Student: The target is the transcription-repair coupling factor from Bacteroidota, possibly just one domain of it: MLKTKRRDFIALAGAVIGSAVLVNPLDALAMINPGEKKYVHQVYFWLKSPGNEADKTKLTEGLRTLASIKLIQQIHIGLPAKTERPVIDRSYALSLLLIFNNQKDQEAYQTHPTHLEFVKKYSALWERVQIYDSEDV

The starting design is a 65-residue minibinder: QNEREPTFEELMDEFIEIMKGGKLKSMSRRERRRMFRQMKRAAKRAGLSEAVYYFFYYIFFAPPQ

The predicted pose of the binder on its target:
């Protein structure tokens, strides 16, 4: 017997039971917490003189000066790890990983005076740069 | 008069001062093209990587957000 109007009870039951329309709790959380998507800026440097340890040291020193930029939430400066597999590219000299709170902070970083000073002072050291920018899923 | 082309470092010093003053948006498109071409020539004369050229191309010609 359809004594209850299913649509009426579904609307009320949806509010009380958490609504069948909101089957995915991640959608409900996104509505409550519309957080900023983090931005990751990854940079790989190839030197003009790949065997020049002084040049690698200079570029490392330059990269460390970027750490003072308050827009940056996390910074990592690295060398190729010793892992060797066909999918691992170990050909670069130095890597840089930067994490920002949002896209606008990453854009502001590009023209930040400290970053421009870095480019001015150290860009003669590299032959090639490869960049991967990504955002939170 | 002496019409020496500026060096990459001289252009960078000028650009850094423009950015510190918040004046990039006050540059006309003609001024941006001229400065970019000076930077490209100076970077080439200094033997700098194409990565330097692409970095400045983005700064001068990407739409503002």
């Amino acid at each position: 017997m359809l004594k209850t109007k299913r649509r009426d009870f579904i609307a009320l039951a949806g509010a009380v039971i958490g609504s069948a329309v909101l089957v995915n709790p991640l959608d409900a959380l996104a509505m409550i917490n519309p957080g900023e998507k983090k931005y990751v800026h990854q940079v790989y440097f190839w030197l003009k003189s790949p065997g020049n340890e002084a040049d690698k040291t200079k570029l490392t020193e330059g990269l460390r000066t970027l750490a003072s930029i308050k827009l940056i939430q996390q910074i990592h400066i690295g060398l190729p790890a010793k892992t060797e597999r066909p999918v691992i590219d170990r050909s670069y000299a130095l890597s840089l990983l930067l994490i920002f709170n949002n896209q606008k902070d990453q854009e502001a970083y590009q023209t930040h005076p400290t970053h421009l000073e870095f480019v001015k002072k150290y860009s003669a050291l590299w032959e090639r740069v490869q960049i991967y920018d990504s955002e939170d899923v | 008069q002496n019409e020496r082309e500026p060096t990459f470092e001289e252009l960078m010093d000028e650009f850094i001062e423009i950015m510190k003053g918040g004046k990039l948006k006050s540059m006309s498109r003609r001024e941006r093209r001229r400065m970019f071409r000076q930077m490209k020539r100076a970077a080439k004369r200094a033997g700098l990587s194409e990565a330097v050229y692409y970095f400045f191309y983005y700064i001068f010609f990407a739409p503002p957000q």

Where does it sit?

Tutor: It lies along a helical stretch of the target carrying T111, L116, V119 and K120, and reaches the strand residues E127 and V129. The binder uses helix 1, helix 3 and the loop before helix 3. All structures and binding effects here are computed, not measured. Each trial is compared with the parent sequence, meaning the best design so far.

Student: The first trial is F15D/Y58Q. F15 in helix 1 packs against the target's L116, while Y58 in helix 3 only grazes its E107. What happens?

Tutor: The pair is predicted to destabilize the complex greatly, leaving no reliable binding arrangement. Putting a charged aspartate against a leucine is a plausible cause, but the two mutations are not separated.

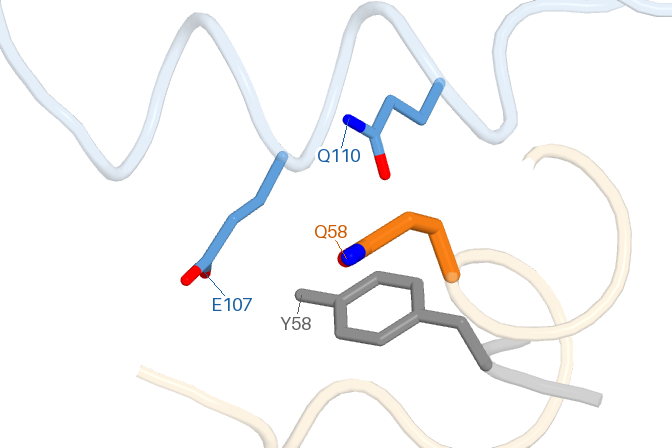
Y58Q near target E107 and Q110, with the old side chain gray, the new one orange and target residues blue. The close-ups each come from a single predicted structure, whose polar contacts are dashed; a bond that most other predictions lack is treated as absent in the text.

Student: What about F8Q? That helix 1 phenylalanine just brushes the target's V119, K120 and S123.

Tutor: Severe destabilization is predicted, again without a trustworthy placement. Such light contacts do not explain it. Perhaps the ring supports the binder's own fold in a way polar glutamine cannot.

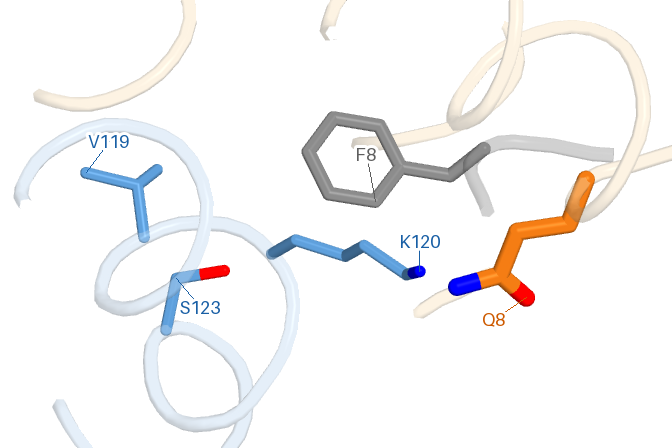
F8Q, laid onto the earlier design's pose, with target V119, K120 and S123.

Student: F56 in helix 3 rests on the target's V119. How does F56K fare?

Tutor: It is predicted to destabilize the complex. The lysine makes no lasting contact with the target, and its charge probably suits this nonpolar spot poorly.

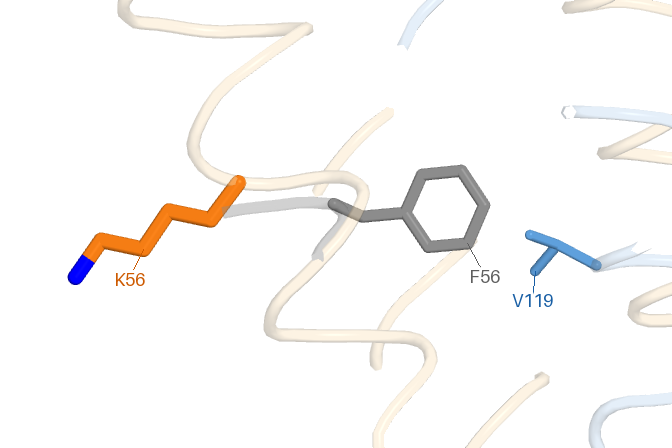
F56K beside target V119.

Student: And M19V, in helix 1, where methionine touches the target's T111 and L116?

Tutor: This mutation is predicted to stabilize the complex, and it enters the parent sequence. Valine keeps L116 and trades T111 for the target's P113, while the binder's loop residue L24 takes over T111. The shorter side chain may let that loop settle closer.

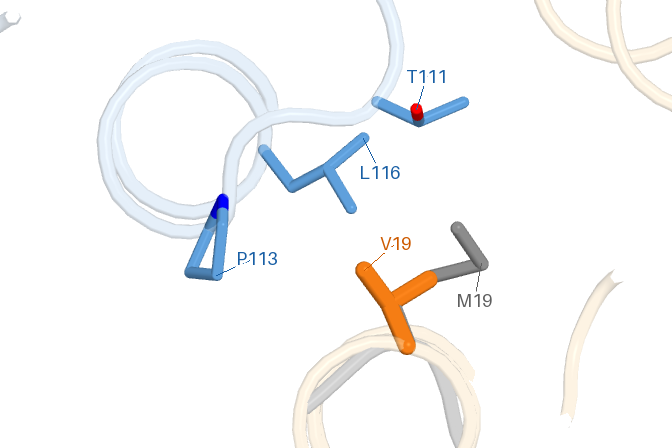
M19V among target T111, P113 and L116.

Student: Next is I16V/P64L. I16 in helix 1 lies against the target's L116 and E117, and P64 in the tail has no steady partner.

Tutor: Together they are predicted to destabilize the complex, so neither is kept. V16 retains L116 but loses E117, and L64 finds no partner either. The reduced reach at position 16 may be responsible, though losing the proline could also matter.

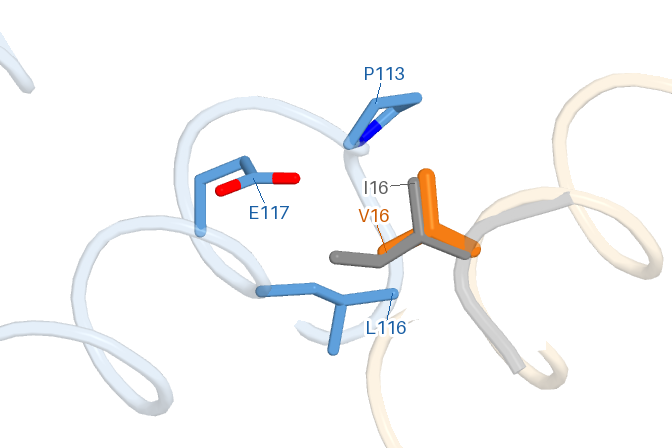
I16V with target P113, L116 and E117.

Student: What about A62I/P63L? These sit at the end of helix 3 and just beyond it, and neither holds a contact with the target.

Tutor: The prediction is a more stable complex, and both join V19 in the parent sequence. I62 stays off the target, but L63 and P64 now pack on its E107, while the binder's Y58 and I59 gain its Q110. Replacing proline may let the helix end lie against the nonpolar stems of those side chains, although neither mutation can be credited alone.

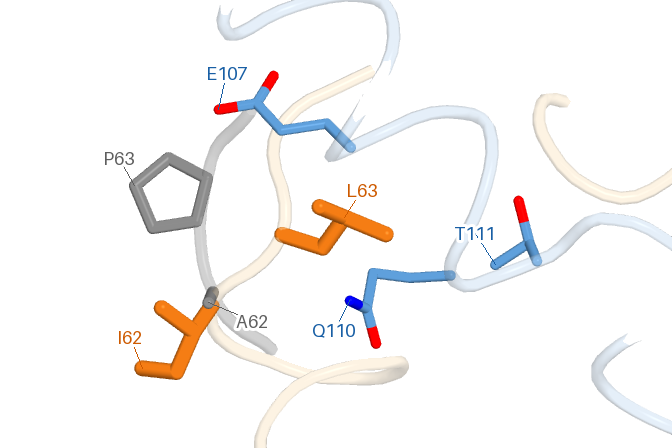
A62I/P63L with target E107, Q110 and T111, the old binder laid onto the new pose.

Student: What does F56H do at the position that rests on target V119?

Tutor: Predicted stability is essentially unchanged, so F56 stays. Histidine only skims V119, which the binder's M12 now touches, and the binder's S49 moves its hydrogen bond from the backbone of target E127 to that of W126. A mostly uncharged ring seems acceptable where lysine is not.

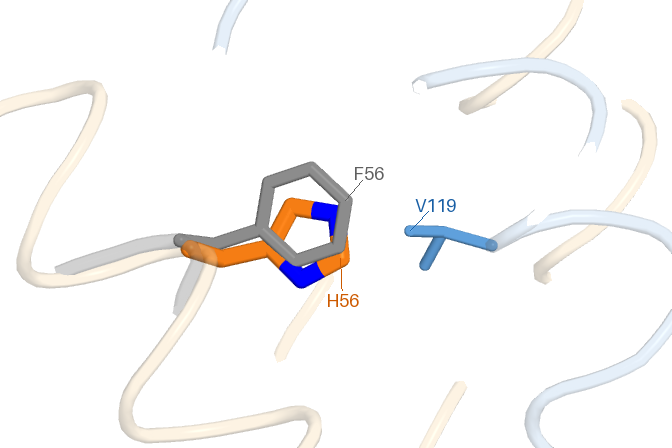
F56H beside target V119.

Student: Then comes S49A/A51S. Loop residue S49 touches the target's W126 and E127 and hydrogen-bonds to the E127 backbone. A51 in helix 3 touches its V129.

Tutor: The pair is predicted to leave stability about where it is, and is not adopted. A49 keeps the packing without the hydrogen bond, S51 bonds to target W126, and the binder's F55 gains target Q110. One polar contact may offset the other.

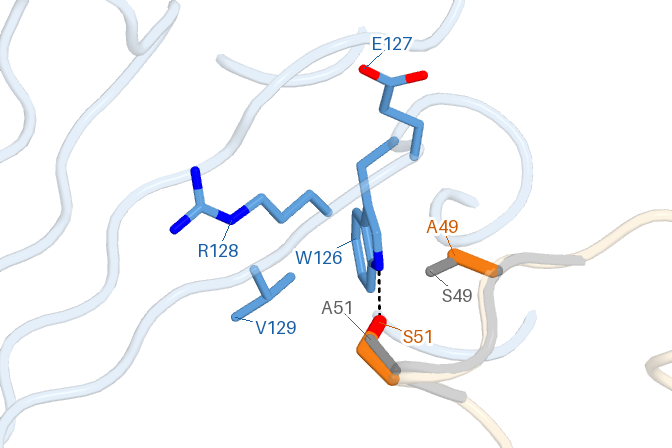
S49A/A51S along target W126, E127, R128 and V129.

Student: L48, in the same loop, leans on the target's A124. What about L48M?

Tutor: No real shift in stability is predicted, and leucine remains. Methionine also leans on A124, so it probably does the same job. Nearby, the binder's V52 gains target S123 and its S49 loses packing on W126.

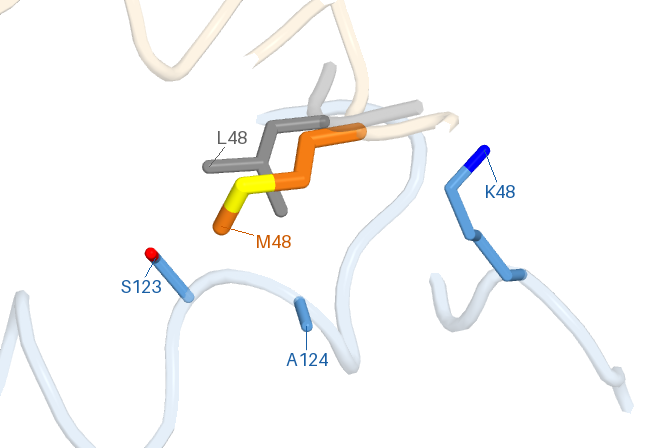
L48M with target K48, S123 and A124.

Student: And L24I, at the loop residue covering target T111?

Tutor: The complex is predicted to be about as stable, so the parent sequence stands. Isoleucine covers T111 too, suggesting that either branching pattern fits.

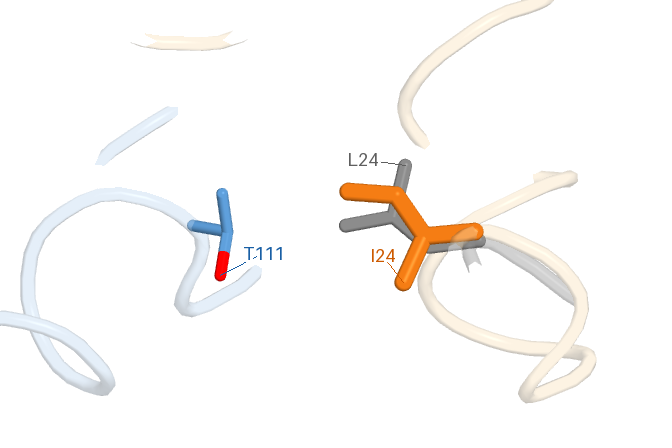
L24I beside target T111.

Student: M12A/K20A changes helix 1, where M12 packs on the target's L116 and K120, and K20 on its P113. What follows?

Tutor: A large destabilization is predicted. A12 reaches only K120, and A20 has no steady contact. The binder's V19 also slips from P113 to T111, which L24 loses. Trimming both long side chains probably leaves helix 1 poorly seated, but their shares are unknown.

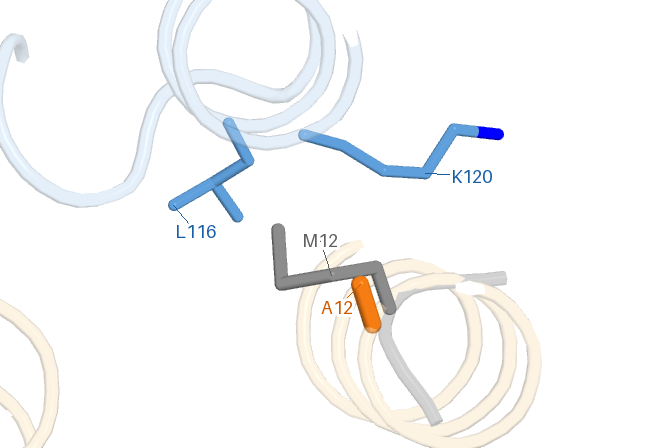
M12A with target L116 and K120.

Student: How about M12Y/L48T, replacing the methionine on target L116 and K120 and the leucine on target A124?

Tutor: These are predicted to destabilize the complex sharply. Y12 packs on L116, V119 and K120 and hydrogen-bonds to the L116 backbone, and the binder's E9 gains a salt bridge to K120. However, T48 loses hold of the target, the binder's G47 loses its backbone hydrogen bond to target K48, and V19 and L24 shift as in the previous trial. The bulky ring may displace helix 1, or the short threonine may loosen the loop. New contacts evidently need not mean a better predicted fit.

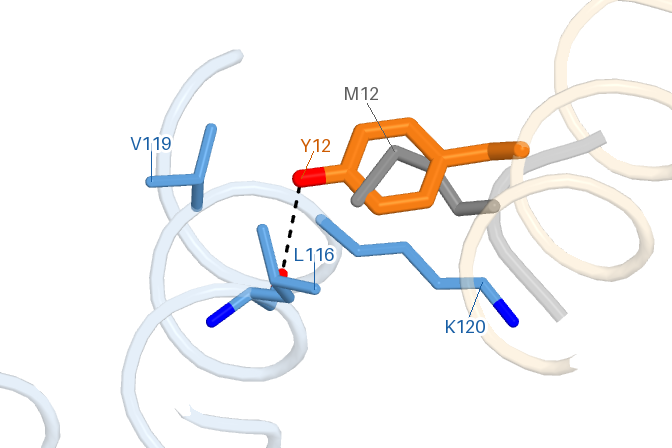
M12Y with target L116, V119 and K120.

Student: What does A51S do alone, given that the alanine touches target V129?

Tutor: It is predicted neither to stabilize nor to destabilize appreciably, and is left out. Serine exchanges V129 for a hydrogen bond to W126, while the binder's F56 loses target V119. The gain and losses may cancel.

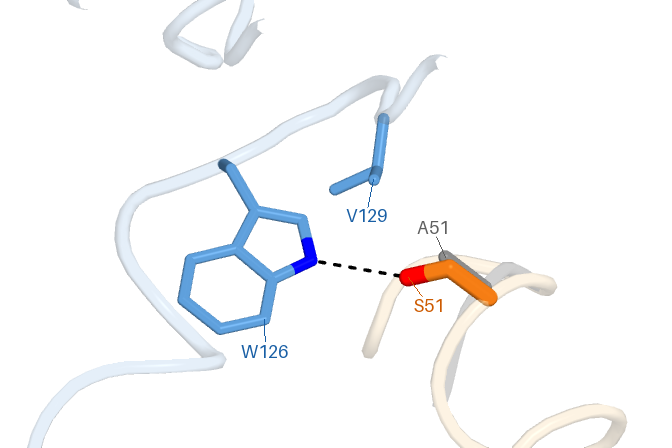
A51S with target W126 and V129.

Student: Y58 in helix 3 now packs on the target's Q110. What about Y58H?

Tutor: Stability is predicted to hold roughly level, and tyrosine is retained. Histidine has no persistent target contact, but the binder's L63 picks up Q110, which may compensate.

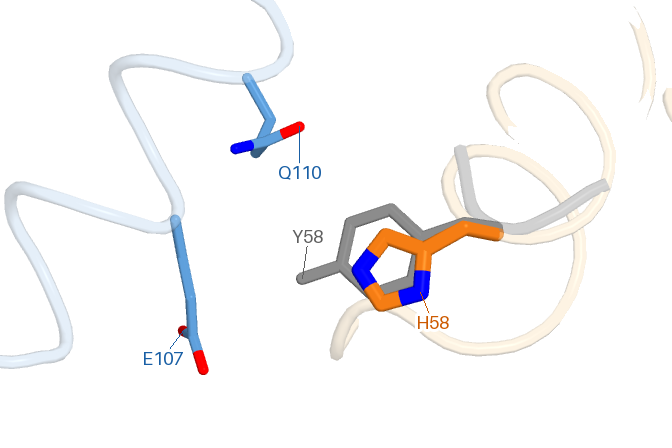
Y58H near target E107 and Q110.

Student: And L48K, putting a charge on the loop position that leans on target A124?

Tutor: Little changes in predicted stability, so it is not carried forward. The binder's new lysine hydrogen-bonds to target S123 instead. This position may be exposed enough for a long side chain to keep its charge in water.

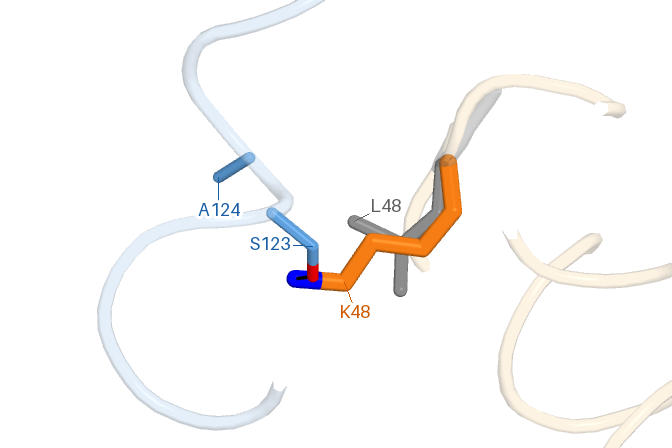
L48K with target S123 and A124.

Student: F55 in helix 3 packs on the target's H115, L116 and V119. How does F55L fare?

Tutor: It is predicted to be about neutral, and F55 stays. Leucine keeps H115 and V119, the binder's F56 moves from V119 to L116, and its I59 loses target Q110. With a neighbor covering L116, a smaller hydrophobic side chain seems sufficient.

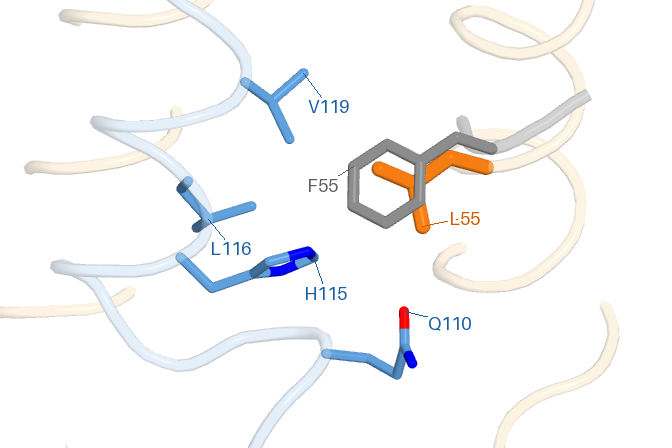
F55L with target Q110, H115, L116 and V119.

Student: Which design is best overall?

Tutor: The one carrying M19V/A62I/P63L, which is predicted to form a far more stable complex than the starting design, with a confidently modelled interface: QNEREPTFEELMDEFIEIVKGGKLKSMSRRERRRMFRQMKRAAKRAGLSEAVYYFFYYIFFILPQ

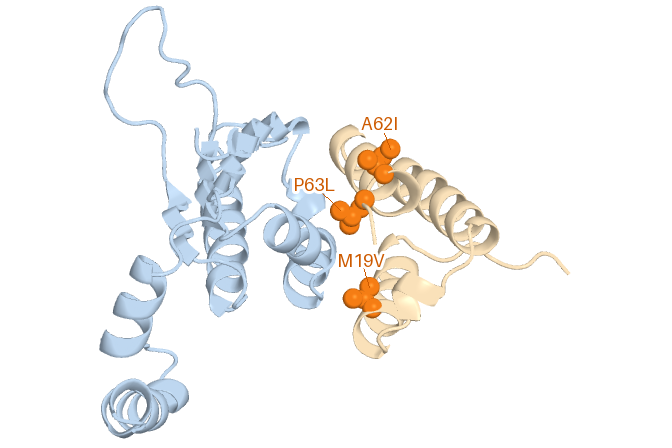
The whole final complex, with the target pale blue, the binder pale orange and side chains that differ from the start as orange spheres.

Student: So what does this target want from a binder?

Tutor: The predictions favor nonpolar cover over its L116 and V119, supplied by the binder's M12, F15, I16, V19, F55 and F56, with a salt bridge from binder D13 to target K120 alongside. They prefer compact valine to methionine at position 19, with leucine or isoleucine at 24 covering target T111. They also favor I62 and L63 together, with the helix end and tail packing toward target Q110 and E107.

There is some latitude. Position 48 accepts long side chains, whether leucine, methionine or lysine, 51 takes alanine or serine, 55 takes leucine, and 56 and 58 tolerate histidine.

The predictions argue against glutamine at 8 and lysine at 56. On the weaker evidence of paired mutations, they also discourage aspartate at 15, shortening 16 or 20, and either shrinking or enlarging the methionine at 12.